User: The target is a TonB C-terminal domain-containing protein from Flavobacterium.

Target sequence: MKNFLLLVVLFFAIQLGYGQEKTTHPNQNSLYNSAGIDVKPDFPGGIKEFHKYIAKNYITPREAKEIKGKVYVTFVVEIDGTLTNIKVLRDIGFGTGKEAIRVLEQSPKWIPGQKKGMQVRTLFSLPISINGF

Starting minibinder sequence: DLDDENYLYEILEANVDGYTYRVYSTKNGLELEITNGDEVIIIQQYDDKPKDVAYVDGKEYTNKEGEKIIDLIFDVIDIQEEKLLQ

Modelled complex:
């Protein structure tokens, strides 16, 4: 996988004549991504417990029961551990994204990320595997 | 409010072989920035376009090529999850 990504990047780099100006985000309310913090947010008991939570609570829509794939989501882990601003980045249709939002809205509180020993709001993204992926 | 000024929110970053991959969630879709510090490649997917349509520095790619390019954005997210399983 990593070697494939490198090959694709090199292929497209040869086709480019110039780059684009980078856009920076305003620093308002100290919202961080995973690269800007010291301790990443986490589900209680770790990512394996998150997978178990999904397996137990995610109700696969009827039209999607024969489809394997991933629903990609992003959200904010707040300092109180609640999840906000849940957005579906990609789904496999048939309401699989809407169900992902529902399950995340009912999530147990997460352990918030930290920067310099302080809890901070963190953007986080994950795939949710459908039907055993 | 993450979308108050309608600007990009970086949702993850990965570093592979001297290249930095940054995925942004925007009002209108997703953007992948790939850079080595000197050169920048911008890949875009828009919510109002078909799932197999991608833009690489403004040039449109469709069908199998477009689908493969869009898959790169999500491959970066998959790499992040693989690291969390360790």
């Amino acid at each position: 996988m990593k070697n494939f990504l490198l090959l694709v990047v090199l292929f497209f780099a040869i086709q480019l004549g110039y780059g684009q100006e980078k856009t920076t985000h305003p620093n308002q309310n100290s919202l961080y991504n995973s690269a800007g913090i010291d301790v990443k947010p986490d589900f209680p008991g770790g990512i394996k417990e998150f997978h178990k939570y999904i397996a137990k609570n995610y109700i696969t829509p009827r039209e999607a029961k024969e489809i394997k794939g991933k629903v990609y989501v992003t959200f904010v882990v707040e300092i109180d551990g609640t999840l906000t601003n849940i957005k579906v980045l990609r789904d496999i249709g048939f309401g699989t994204g809407k169900e992902a939002i529902r399950v995340l809205e009912q999530s147990p509180k997460w352990i918030p990320g930290q920067k310099k020993g302080m809890q901070v709001r963190t953007l986080f993204s994950l795939p949710i595997s459908i039907n055993g992926f | 409010d993450l979308d108050d000024e309608n600007y990009l929110y970086e949702i993850l970053e990965a570093n592979v072989d001297g290249y930095t991959y940054r995925v942004y969630s925007t009002k209108n879709g997703l953007e992948l920035e790939i850079t080595n510090g000197d050169e920048v490649i911008i890949i875009q997917q828009y919510d109002d376009k078909p799932k197999d349509v991608a833009y690489v520095d403004g040039k449109e790619y469709t069908n199998k090529e477009g689908e493969k390019i869009i898959d790169l954005i999500f491959d970066v997210i998959d790499i992040q999850e693989e690291k969390l399983l360790q």

Every structure, gain, loss and tie here is computed rather than measured. What does the binder swap D57M do?

Advisor: It is predicted to diminish binding sharply. D57 sits in a binder loop with no lasting target contact, yet with methionine there the complex cannot be modelled reliably. The contacts do not explain the drop. The starting design remains the parent, the best version so far.

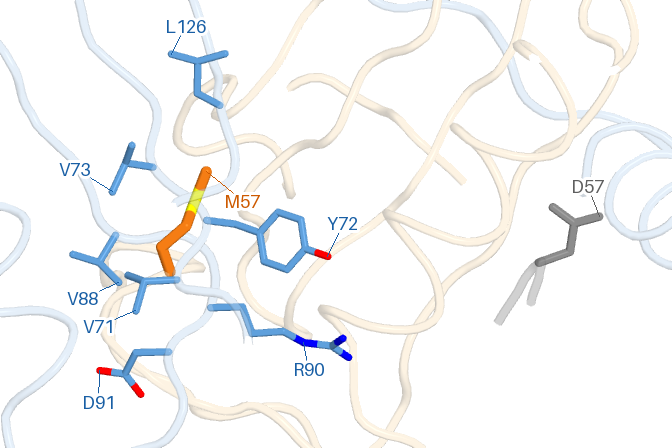
D57M is overlaid on the parent's pose near target Y72, R90 and D91, with the old side chain gray, the new one orange and target residues blue. In every panel, a dashed line is a polar contact in that particular model; the text goes by what most predictions agree on, which may be fewer bonds.

User: What about E10Q+I69L, in the first strand and the helix?

Advisor: The pair ranks about level with the parent and is not kept. Binder E10 hydrogen-bonds to target N33 and rests against it, while the uncharged Q10 only grazes target N33 and L123. Position 69 has no steady contact with either side chain. The binder shifts, bringing its E81 against target L126.

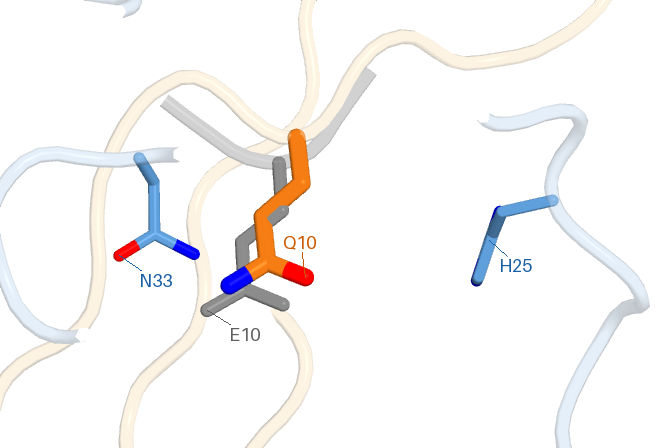
E10Q is shown with target H25 and N33.

User: How does F74V, in the helix, fare?

Advisor: This variant is predicted to bind far worse, so the parent stays. Binder F74 lies against target Y72, L89 and R90, and with valine no dependable pose emerges. A short, branched side chain probably cannot span the surface that the aromatic ring covers.

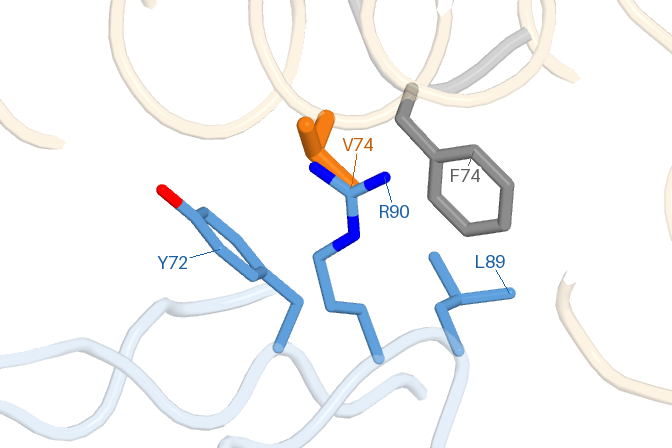
F74V appears beside target Y72, L89 and R90.

User: And E10V, back in the first strand?

Advisor: It is computed to be neutral, and E10 stays. Valine cannot keep the hydrogen bond to target N33 and, in a shifted pose, only brushes target N33, S34 and A35. Together with the Q10 variant, this suggests that the bond contributes little.

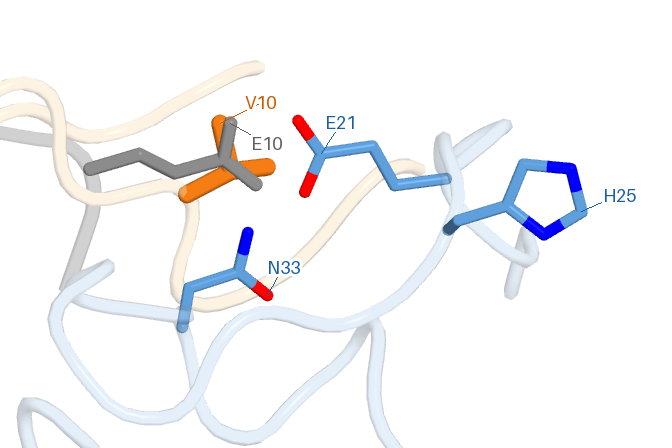
E10V is shown with target E21, H25 and N33.

User: What happens with Y19W in the second strand?

Advisor: Predicted binding hardly changes, and the swap is set aside. Binder Y19 leans on target V9, whereas the larger tryptophan finds no stable partner. The pose moves and binder I11 meets target L123, which may offset the loss.

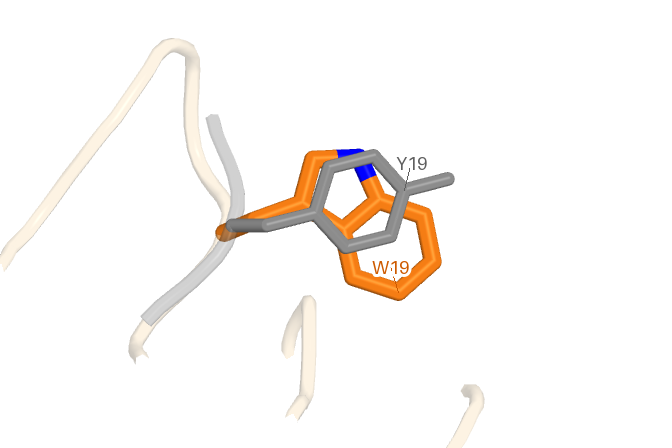
Y19W is shown with the old binder laid onto the new pose and no target residue close enough to draw.

User: How about Y19F+Q44E, in the second and fourth strands?

Advisor: This step ranks about the same as the parent, which stays. As the binder repositions, F19 lacks the contact that tyrosine has with target V9, and position 44 has no regular contact before or after. Both replacements of Y19 give up that packing without an evident cost, so it seems dispensable.

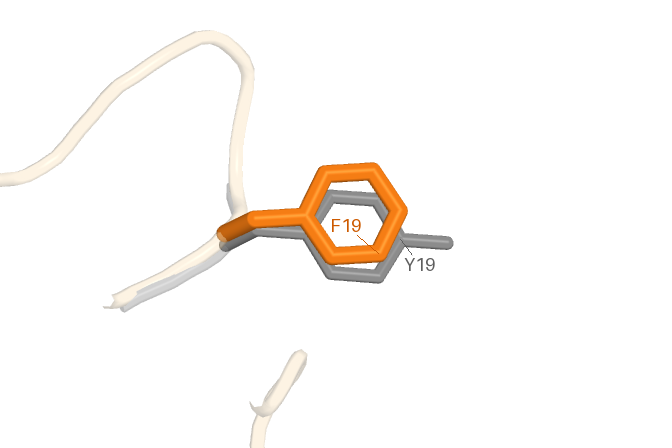
Y19F is shown with the old binder laid onto the new pose, with no target residue in drawing range.

User: What does V56D do in the fifth strand?

Advisor: It is computed to be unfavorable and is dropped. Binder V56 makes a hydrophobic contact with target F12, while the aspartate variant cannot be placed with confidence. A charge may be poorly tolerated beside that ring, or aspartate, a poor strand former, may unsettle the binder's sheet.

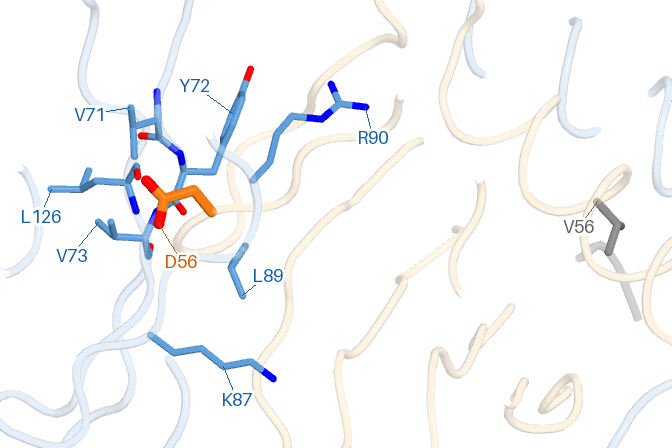
V56D is overlaid on the parent's pose, with target residues including Y72, K87, L89 and R90.

User: And S25I+F74I, in the second strand and the helix?

Advisor: Together they rank far worse, and neither is kept. In the parent, S25 hydrogen-bonds to target K87, and F74 covers target Y72, L89 and R90. The variant has no trustworthy pose. The F74V result makes loss of the ring a likely cause, but this step does not separate the two swaps.

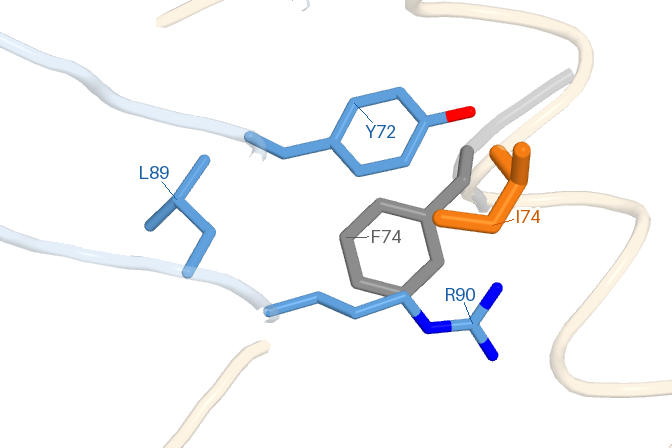
F74I is overlaid on the parent's pose beside target Y72, L89 and R90.

User: What comes of E81Y, further along the helix?

Advisor: It is predicted to boost binding greatly, and this variant becomes the parent. Binder E81 hydrogen-bonds to target H51 and touches P127. In an adjusted pose, Y81 nestles against target I47, H51, L126 and P127. That patch is largely nonpolar, so a broad aromatic ring probably suits it better than a carboxylate, which is costly to bury.

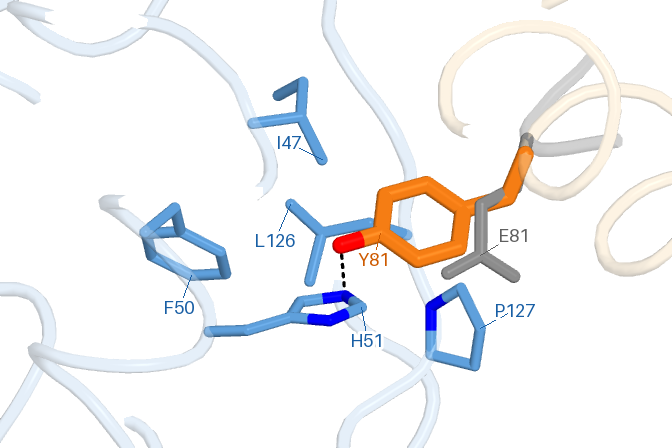
E81Y is shown among target I47, F50, H51, L126 and P127.

User: How does the loop swap L8M compare with that parent?

Advisor: The two rank about equally, so the swap is not adopted. Neither leucine nor methionine holds a target contact here. The pose shifts and binder Y19 reaches target L10, with no clear benefit.

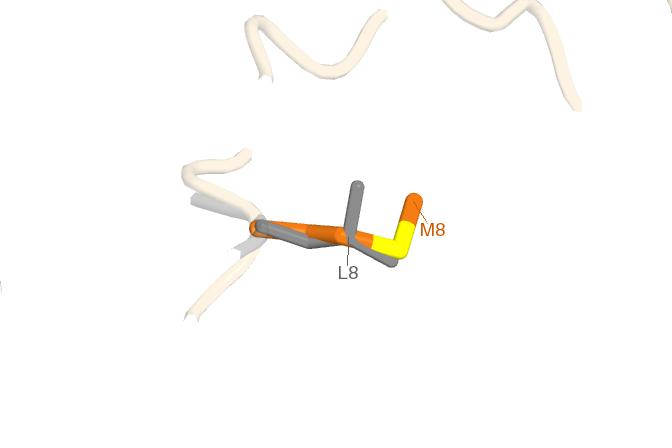
L8M is shown with the old binder laid onto the new pose and no target residue near enough to draw.

User: What about E33R in the third strand?

Advisor: It leaves predicted binding essentially unchanged, and the parent stands. The pose moves, but binder position 33 has no persistent target partner with either charge, which may be why the reversal is tolerated.

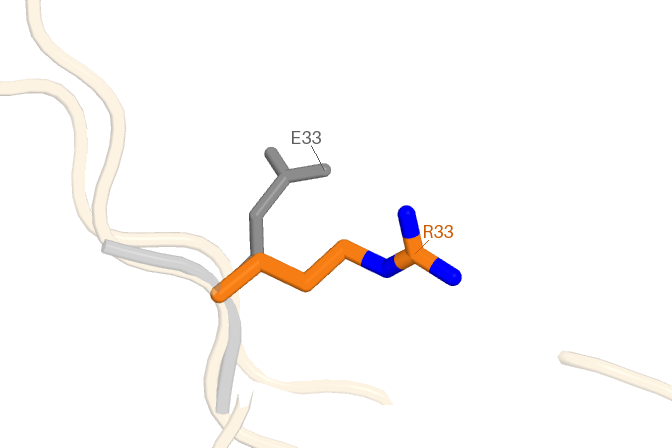
E33R is shown with the old binder laid onto the new pose, with no target residue in drawing range.

User: And L12A, in the first strand?

Advisor: This variant is predicted to bind better, so A12 joins Y81 in the parent. Both leucine and alanine only skim target S125, and the gains appear elsewhere as the binder resettles. Binder I11 now packs against S125 and makes a backbone hydrogen bond with it, while binder D47 forms a salt bridge with target K87. Trimming the side chain plausibly lets the binder's strand fit more closely against the target's.

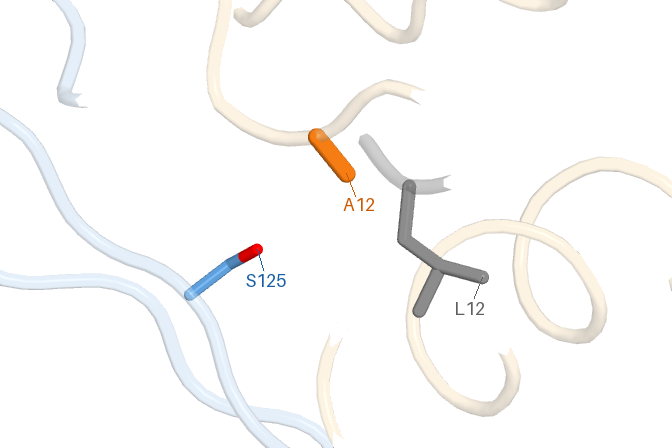
L12A is shown next to target S125.

User: What does F74Q do in the helix?

Advisor: It is computed to be strongly unfavorable, and F74 stays. Glutamine still reaches target Y72 and R90 but misses L89, and in the altered pose binder I77 loses target S125. New contacts from binder L2 to target L31 and binder Y19 to target L10 do not make up for this. As with valine and isoleucine, the likely problem is the absence of a wide, nonpolar ring.

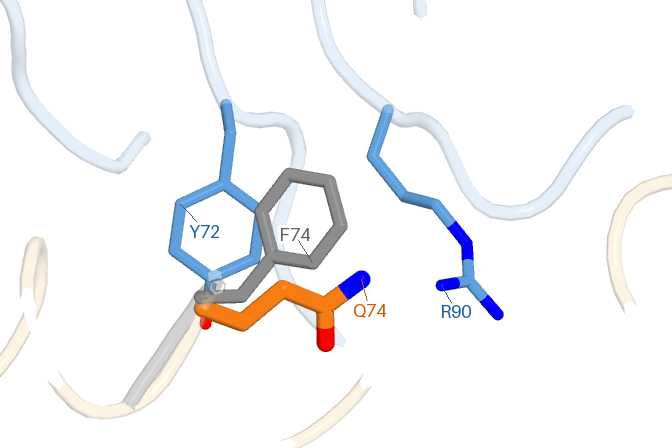
F74Q is shown with target Y72 and R90, with the old binder laid onto the new pose.

User: How does the loop swap D17F turn out?

Advisor: It ranks alongside the parent and is not carried forward. The pose changes, but neither side chain engages the target consistently in this comparison. An added ring seems to offer little without a surface to settle on.

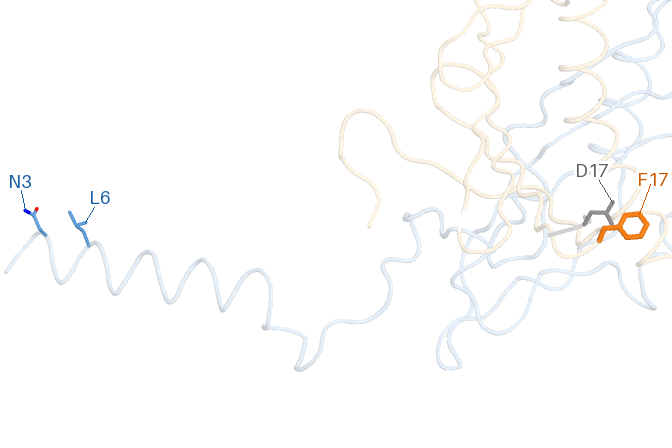
D17F is shown with target N3 and L6.

User: What about two loop swaps, Y7R+E39S?

Advisor: They are predicted to diminish binding severely, so the parent is unchanged. Neither Y7 nor E39 has a steady target contact, and the variant yields no reliable pose. The contacts offer no explanation, and the loss cannot be assigned to either swap.

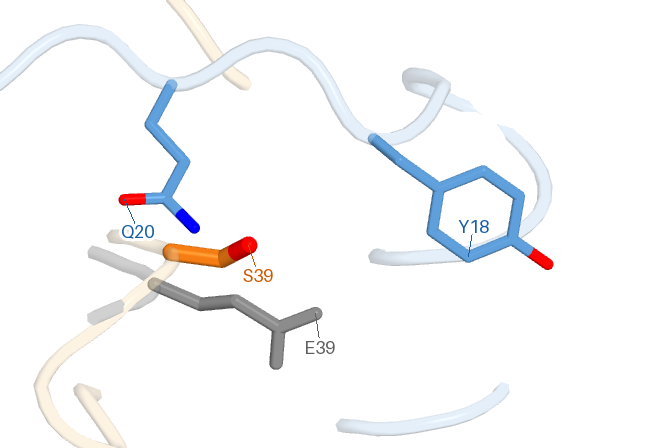
E39S is overlaid on the parent's pose near target Y18 and Q20.

User: And L85Y, at the end of the helix?

Advisor: The computed effect is neutral, and L85 stays. Leucine rests on target I47 and K48. Tyrosine instead lies against target K40, I47 and F124 and hydrogen-bonds to the backbone of target P41. As the pose shifts, binder K51 gains a salt bridge with target D91 and binder L84 meets target K40, but binder D78 loses its packing against target K70. One set of contacts appears to be traded for another of similar worth.

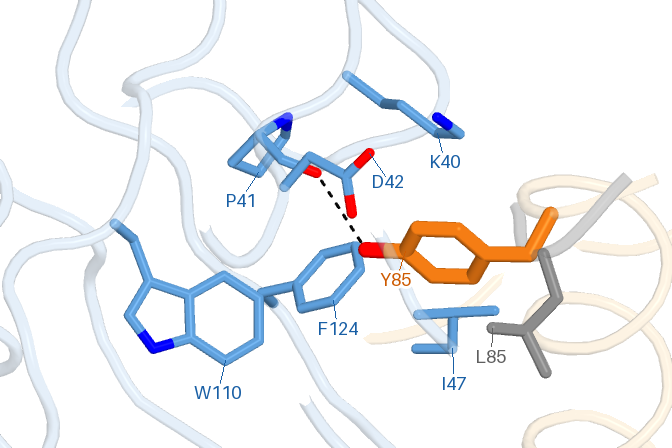
L85Y is shown with target residues including K40, P41, I47 and F124, with the old binder laid onto the new pose.

User: What does L8M+S25L do, in a loop and the second strand?

Advisor: The pair ranks better and becomes the parent. Binder position 8 still has no lasting target contact. S25 has none in the outgoing parent either, whereas L25, in a shifted pose, lightly touches target T74, K87, L89 and L123. Since L8M alone is neutral on an earlier parent, S25L is the likelier contributor, perhaps by adding nonpolar surface near the two target leucines. However, the contacts are faint and S25L is not tested alone.

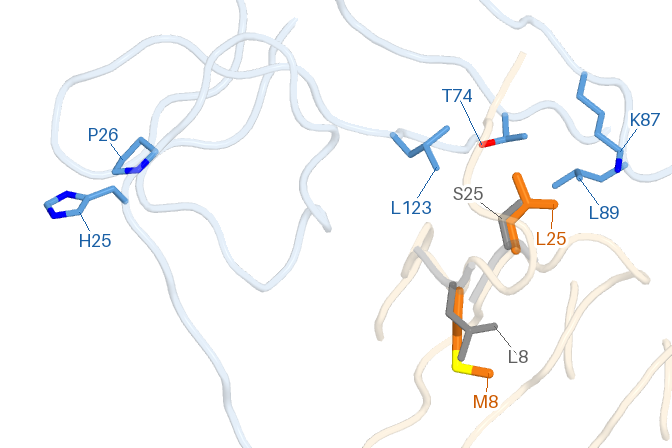
L8M+S25L is shown with target H25, P26, T74, K87, L89 and L123.

User: Which design ranks best overall?

Advisor: The one carrying L8M+L12A+S25L+E81Y. It ranks far better than the start, and its interface is predicted with confidence.

Its sequence is: DLDDENYMYEIAEANVDGYTYRVYLTKNGLELEITNGDEVIIIQQYDDKPKDVAYVDGKEYTNKEGEKIIDLIFDVIDIQYEKLLQ

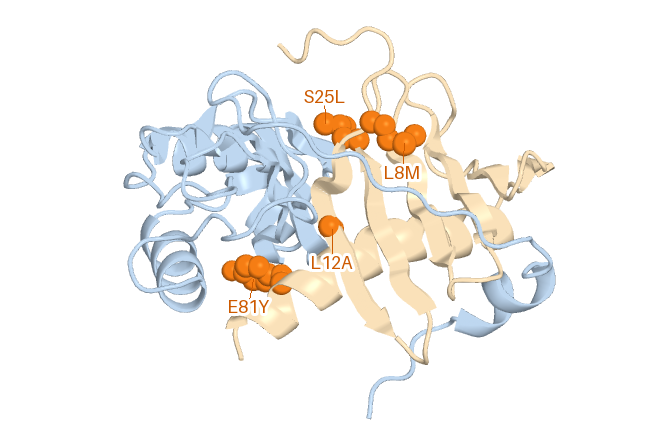
The whole final complex is shown with the target pale blue, the binder pale orange and the side chains that differ from the start as orange spheres.

User: What does this target want from a binder?

Advisor: The predictions favor a helix bearing two aromatic side chains. Binder F74 covers target Y72, L89 and R90, while Y81 lies against target I47, L126 and P127 and hydrogen-bonds to H51. Nonpolar neighbours extend that face, with I77 on target Y72, S125 and L126, and L84 and L85 on target I47. Acidic D71 and D78 pair with target R90 and K70 respectively, although no swap tests their importance.

Along the binder's sheet, the predictions favor a small residue at position 12, which accompanies a backbone hydrogen bond between I11 and target S125 and a salt bridge between D47 and target K87. Leucine at 25 is favorable in combination with methionine at 8. The swaps tried at 10, 17, 19, 33 and 85 make little difference.

The clearest thing to avoid is replacing F74 with a smaller branched or polar side chain. V56D, D57M and Y7R+E39S also rank worse, the latter two by a wide margin, so even a loop residue without a target contact is not necessarily free to change.